# A minibinder interface on the chaperone ClpB

The starting design was a 90-residue minibinder that sat with its second and third helices against a largely helical patch of the chaperone protein ClpB from Bacillota. The target sequence may represent a single domain of that protein.

Target sequence: MFYKPLNKEAITTIVDLLMKELNSRLKENKLKCTLTPRAKAFIAEEGFDPVYGARPLKRYLQKTVETLIAKIIIKDDPKPDTEFIVDEKNGELFVKGH

Starting design: DEEEEDEEIAIKLIKRIFRRLANIFMRFAASGDDDDDDDLEVVIIRALLLFKLEVRRAGIGEEVKEIIKSFIKSLLRIVEAAAELKKKKQ

This is the structural model for those sequences.
Amino acid sequence: MFYKPLNKEAITTIVDLLMKELNSRLKENKLKCTLTPRAKAFIAEEGFDPVYGARPLKRYLQKTVETLIAKIIIKDDPKPDTEFIVDEKNGELFVKGH
Amino acid sequence: DEEEEDEEIAIKLIKRIFRRLANIFMRFAASGDDDDDDDLEVVIIRALLLFKLEVRRAGIGEEVKEIIKSFIKSLLRIVEAAAELKKKKQ
């Protein structure tokens, strides 16, 4: 019995689903959040644990992406219909233009 | 009359956020799980965000909104400072 880990495509699909749930909540206030392919790959790698699997992935996305966006909304008071594009650089997630 | 209505709405909003924050702290204190410390920051910031968006939609004057928004920013700074202090404790 040697097949256990989720493959990269499955993890990426889980990230897409979680982002869809986040965007459903953001839409109530006319906001939207999109991950670049680089950010998505980074989140999939950092949120996946070989020992615990993909279970921490939702918690990781909440602690990183959702918190990052929330801080910007609080500090900057963005206009309705603002789209947040989350990217990755040097092991850190950030919102482009911020 | 309109100023009095704005003040009543603002007071209700402020009481609501303090009640929500108190409930969050009470939940965390009852948990006793150290992993909940990270979740506490996330839950508090989410509550501040939802409050900010509620204030944005409120039918109150822009001057009152700016005062409340400044208060929310100050609360966020406190949360960020507390999280940074926790990182130094090992």

All structures and outcomes here were computed, with each verdict resting on a predicted interface and none on an experiment.

Along binder helix 2, V42 rested on target K63, and R46 formed a salt bridge with target E66 while lying near the like charge of target R25. Binder L49 covered target A70 and I73, and binder L53 met target N29. Binder K52 paired with target D77 and hydrogen-bonded to the target backbone at I73 and I74, while binder R56 reached the backbone of target P78.

From helix 3, binder I72, K73 and L76 gathered around target K71, I74 and K75. Salt bridges flanked them, from binder K69 to target D77 and from binder E80 to target K75. All mutations below were in the binder, and each candidate was compared with the working design, meaning the best one up to that point.

## Helix 2 and the target stretch from R59 to D77

The candidate carrying D39V and K73R was about as likely to bind as the starting design, by the model. Binder D39 had only grazed target R59 and K63, and valine made no lasting contact. Arginine at position 73 kept the lysine's charge and its contact with target K75, and also reached target I74. Neither mutation was kept.

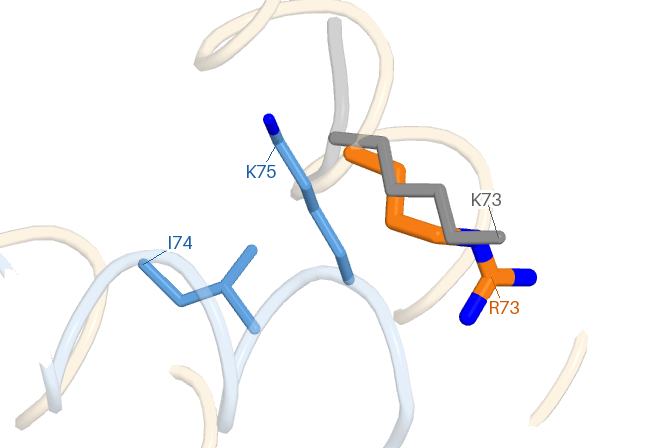
K73R beside target I74 and K75, with the old side chain in gray, the new one in orange and target residues in blue. In every panel, a dashed line is a polar contact in that particular model; the description keeps to bonds found in a majority of the models.

I45Q with K52W gave a poorer predicted binder. Tryptophan lay against target I73, I74 and D77, but gave up the lysine's salt bridge and its hydrogen bond to the target I74 backbone. Glutamine brushed target T67 and K71 without the isoleucine's light contact with target A70 and I74. Binder R56 picked up a salt bridge to target D77, yet the lost lysine bonds, the more polar position 45, or both may have outweighed it. The starting design stayed in place.

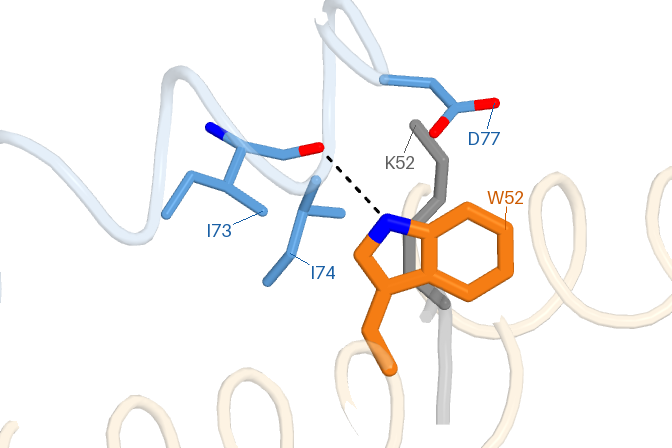
K52W with target I73, I74 and D77.

Combining R46D and L48I made the design less likely to bind, by the model, and the pair was dropped. Aspartate ended the close approach to positive target R25, but it also lost the salt bridge to target E66 and found no steady partner. Isoleucine at position 48 firmed up a faint contact with target I74. Losing the salt bridge seemed the likelier cost, though the mutations were not tested apart.

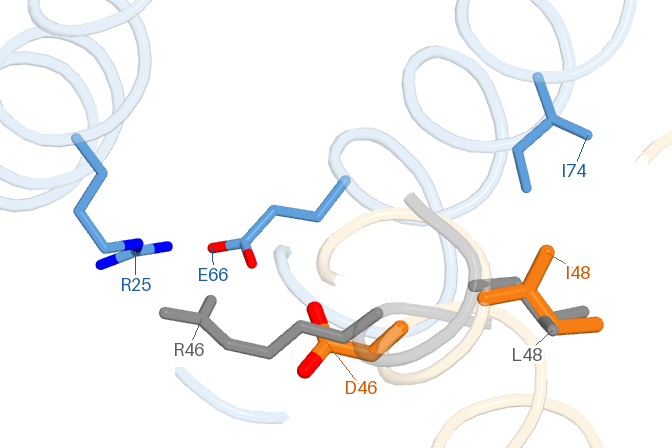
R46D and L48I with target R25, E66 and I74.

D39V together with V42I produced a better predicted binder. This time V39 settled against target R59, which the aspartate had hardly reached, and I42 held the existing contact with target K63 using a slightly larger side chain. Binder L49 gained contact with target E66, and binder L53 and R56 formed hydrogen bonds with target N29.

The long carbon stems of arginine and lysine can support hydrophobic neighbors, which may explain the gain. D39V had brought no benefit alongside K73R, which hinted at a role for I42 without isolating it. Both mutations entered the working design.

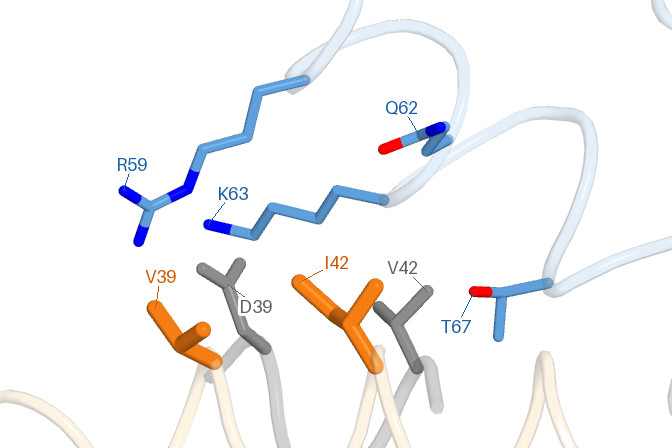
V42I and D39V with target R59, Q62, K63 and T67.

## Around target I74 and N29

The single mutation I72Y left the design far less likely to bind, by the model, and was discarded. Both side chains touched target I74, but with tyrosine, binder I45 lost target T67, binder L49 lost target E66, and binder K52 lost its hydrogen bond to the target I73 backbone. New salt bridges joined binder D38 to target K63 and binder E41 to target K71. Such scattered changes suggested that the bulky ring shifted the way the whole binder sat.

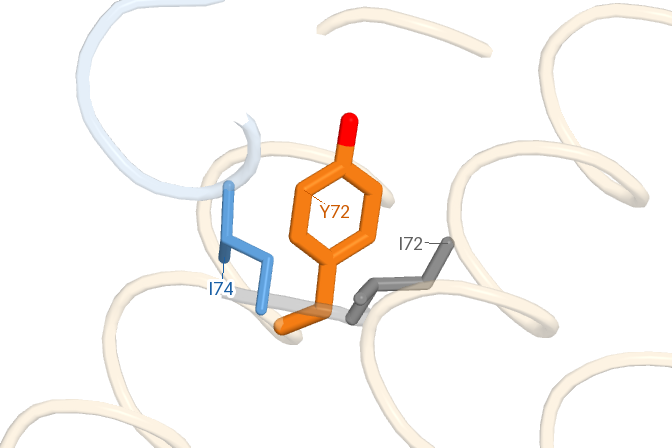
I72Y next to target I74.

A much poorer predicted binder came from L53A with L76A. Binder L53 had contacted target L26 and N29, with a backbone hydrogen bond to the latter, whereas alanine scarcely reached target N29. Binder L76 had spanned target K71, I74 and K75, and alanine retained only the isoleucine contact. Shortening both leucines probably removed too much packing surface, although their separate shares were unknown. Both leucines stayed.

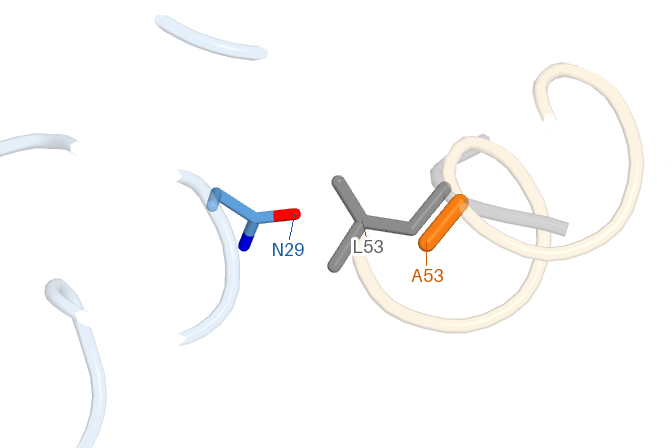
L53A near target N29, with the old binder laid onto the new pose.

With L50W and K52F, the candidate was more likely to bind, by the model. Binder L50 had only skimmed target R25, while tryptophan extended across target L22, R25 and L26. Phenylalanine exchanged the salt bridge and backbone hydrogen bonds of binder K52 for packing against target I73, I74 and D77. Binder R46 also gained contact with target Q62, and binder K73 with target I74. Added nonpolar contact at either mutated site could have been responsible. Both mutations were carried forward.

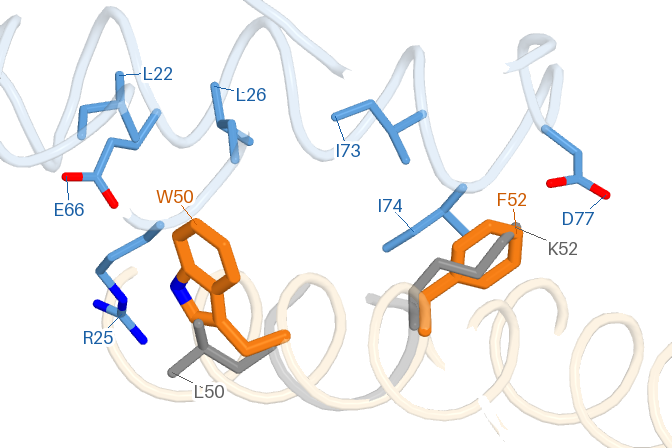
K52F and L50W among target L22, R25, L26, E66, I73, I74 and D77.

## The middle of helix 2 and its neighbors

I45K paired with L53I was a far poorer predicted binder and was set aside. Position 45 still touched target T67, and position 53 still touched target N29, now with a backbone hydrogen bond. Binder R56 regained target N29, while binder L76 lost target K71. These modest changes did not explain so large a drop, though a new positive charge near target K71 may have contributed.

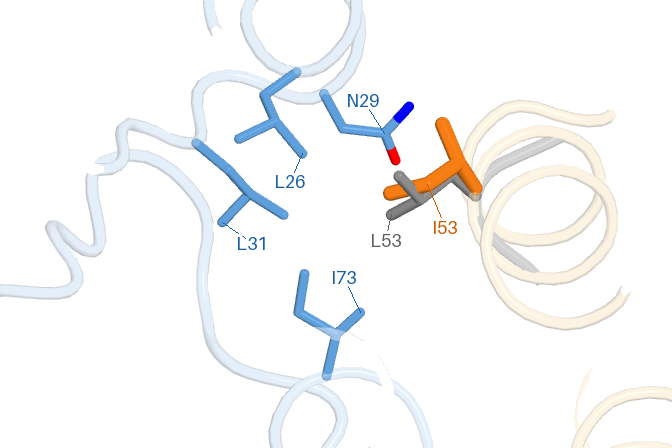
L53I with target L26, N29, L31 and I73.

I45L and F52N left the modelled likelihood of binding essentially unchanged. Leucine took over the isoleucine's contact with target T67. Asparagine kept target I74 but lost the ring's contacts with target I73 and D77, and binder R57 gained a hydrogen bond to target N29. An aromatic residue at position 52 therefore appeared dispensable, at least alongside L45. The working design retained I45 and F52.

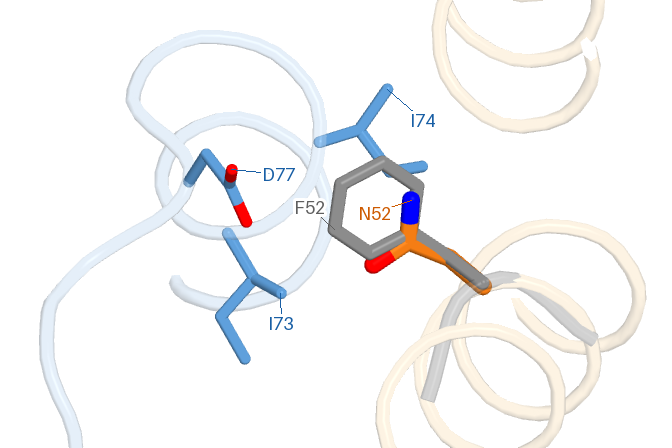
F52N with target I73, I74 and D77.

By the model, L49R with F52V was much less likely to bind. Arginine occupied the leucine's place on target A70 and I73 and extended to target I74, while the smaller valine at position 52 lost target I73. Binder W50 also came away from target L22 and R25. Placing a charge on a nonpolar patch usually costs it favorable contact with water, a plausible penalty here, but the valine could have mattered too. Neither mutation was adopted.

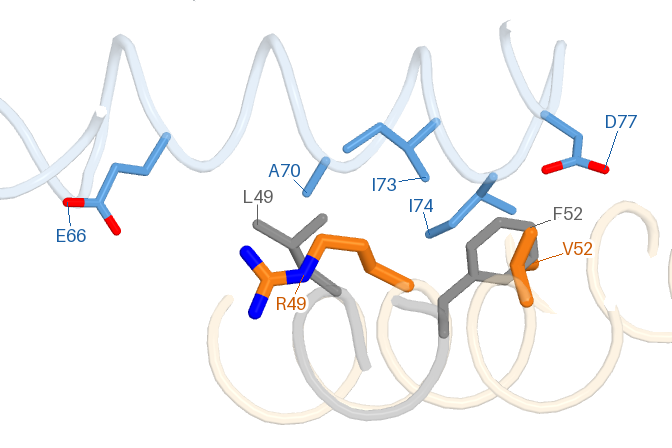
L49R and F52V with target E66, A70, I73, I74 and D77.

## The target loop at D77 and the helix before it

The L48R and K69H candidate was a much poorer predicted binder. Arginine pressed on target I74, which binder L48 had only grazed. Histidine, shorter than lysine and mostly uncharged, lost the salt bridge to target D77 and made no steady contact. Binder I72 and K73 both lost target I74 as well. Helix 3 seemed to have loosened, through the missing charge pair, crowding by the arginine, or both. The working design was left as it was.

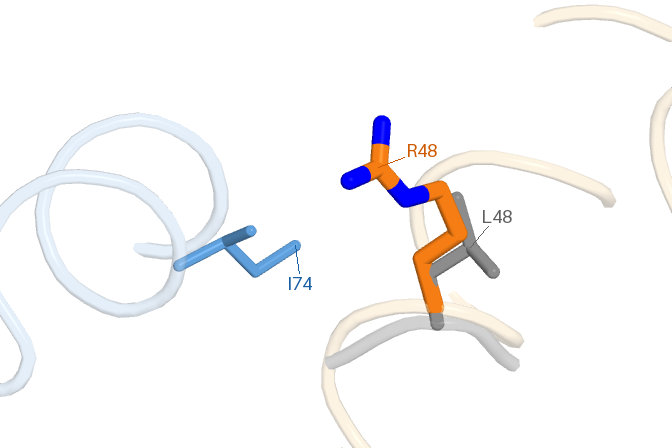
L48R beside target I74.

R56Y alone made binding less likely, by the model. Tyrosine preserved the hydrogen bond to the target P78 backbone and added contact with target P80, but could not replace the salt bridge to target D77. Binder K73 also lost its packing and backbone hydrogen bond with target K75. A positive charge appeared to suit this loop better than an extra ring contact, and R56 was retained.

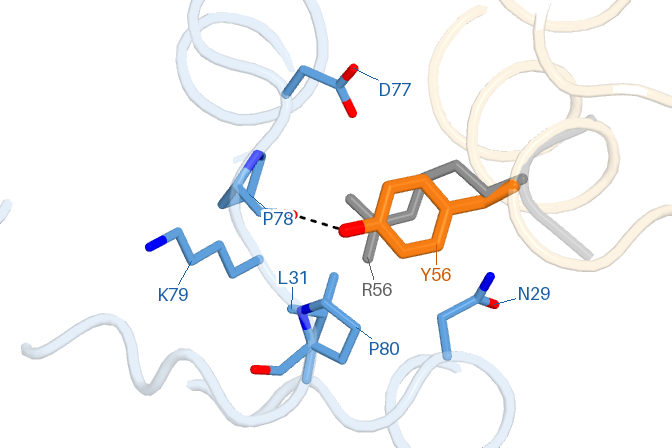
R56Y with target N29, L31, D77, P78, K79 and P80.

Introducing I42V and L49K yielded a poorer predicted binder, which was not pursued. The immediate partners stayed the same: target K63 for position 42, and target A70 and I73 for position 49. Elsewhere, binder W50 lost target L22, and binder K73 lost its hydrogen bond to the target K75 backbone. As with L49R, a charge on the nonpolar patch accompanied a decline, but reversing V42I was another possible cause.

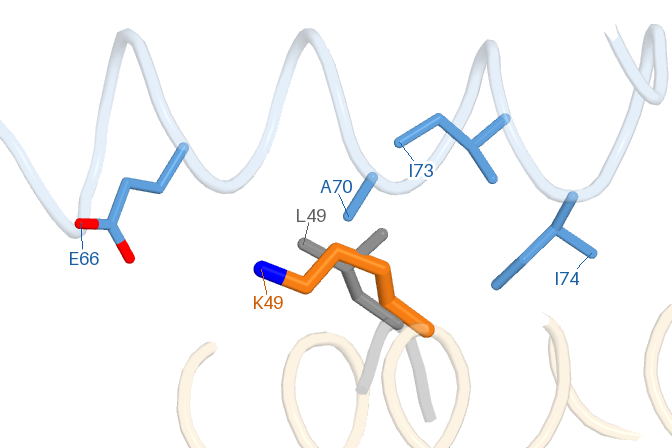
L49K with target E66, A70, I73 and I74.

## Along helix 2, facing target R25, E28 and I73

D35S with R57L was neither a better nor a poorer predicted binder. Position 35 had no stable target contact with either side chain. Leucine at position 57 lay against target E28 and N29 as arginine had, without the salt bridge to the glutamate. That charge pair seemed to contribute little on balance, and the mutations were not carried forward.

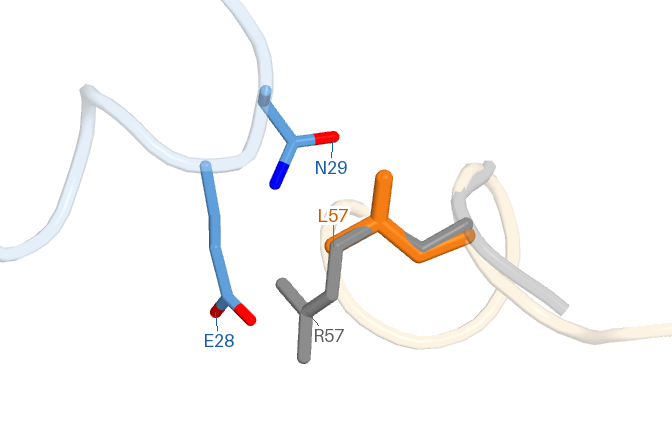
R57L beside target E28 and N29.

W50D, made on its own, gave a better predicted binder. The tryptophan's packing on target L22, R25 and L26 was replaced by a salt bridge from aspartate to target R25. Binder R56 regained its hydrogen bond and packing with target N29, while binder R46 lost target Q62.

Because target R25 lay close to binder R46, a nearby negative charge may have eased the repulsion between the arginines. Matching the charge apparently served this site better than covering it with a large ring. D50 joined the working design.

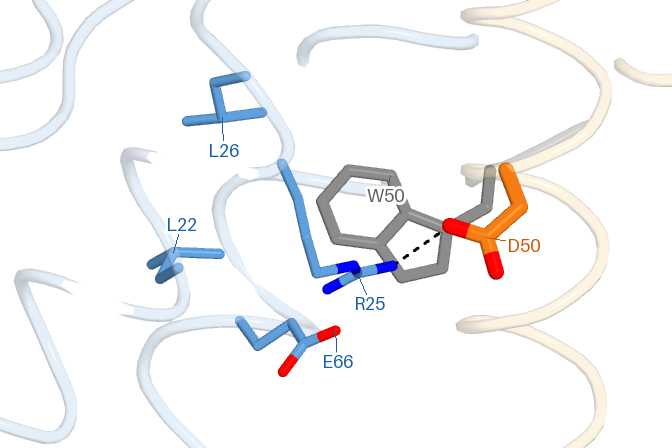
W50D with target L22, R25, L26 and E66.

The combination of V39I and F52R was far less likely to bind, by the model, and was rejected. Position 39 went from a faint contact with target R59 to no steady contact. Arginine at position 52 formed a salt bridge with target D77 and kept target I74, but lost target I73. With binder R56 and K69 already paired to that aspartate, another positive charge may have crowded the site. Lysine had been accommodated at position 52 earlier, however, and the contacts did not fully account for the size of the loss.

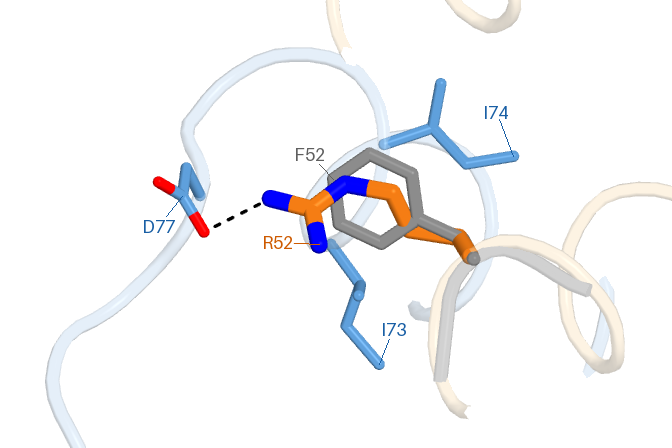
F52R with target I73, I74 and D77.

## The whole interface

The best design overall was the W50D candidate, which differed from the start by D39V, V42I, L50D and K52F. It was a far better predicted binder than the starting design, and its interface was modelled with confidence.

Final design: DEEEEDEEIAIKLIKRIFRRLANIFMRFAASGDDDDDDVLEIVIIRALLDFFLEVRRAGIGEEVKEIIKSFIKSLLRIVEAAAELKKKKQ

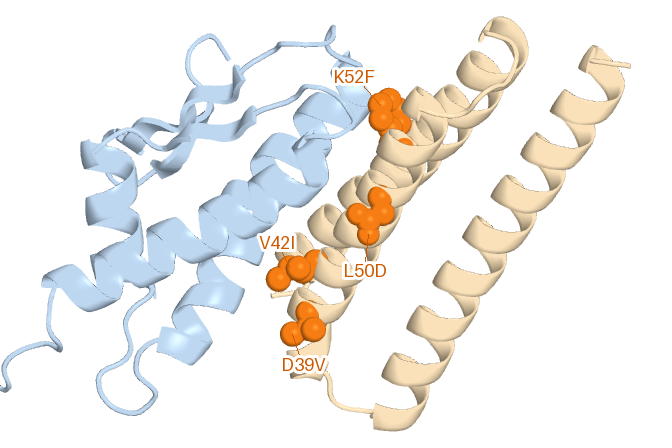
The final complex, with the target in pale blue, the binder in pale orange and side chains that differ from the start as orange spheres.

The predictions favored a hydrophobic center over target A70, I73 and I74, supplied by binder L49, F52, I72 and L76. Aliphatic residues extended it, with binder I42 on target K63, binder I45 on target T67 and binder L53 on target N29. Position 72 strongly preferred isoleucine to tyrosine. Position 52 was less clear-cut, since it was never mutated alone and asparagine was tolerated alongside I45L.

Around that center, the predictions favored complementary charges. The clearest cases were aspartate at binder position 50 for target R25 and arginine at binder position 56 for target D77 and its loop. Paired mutations also supported keeping binder R46 for target E66 and binder K69 for target D77, whereas the charges at binder positions 35 and 57 appeared optional.

The changes to avoid, by the model, were tyrosine at binder position 56 or 72 and, on the less certain evidence of paired mutations, positive charges at 45, 48 or 49, arginine at 52, and alanines at 53 and 76.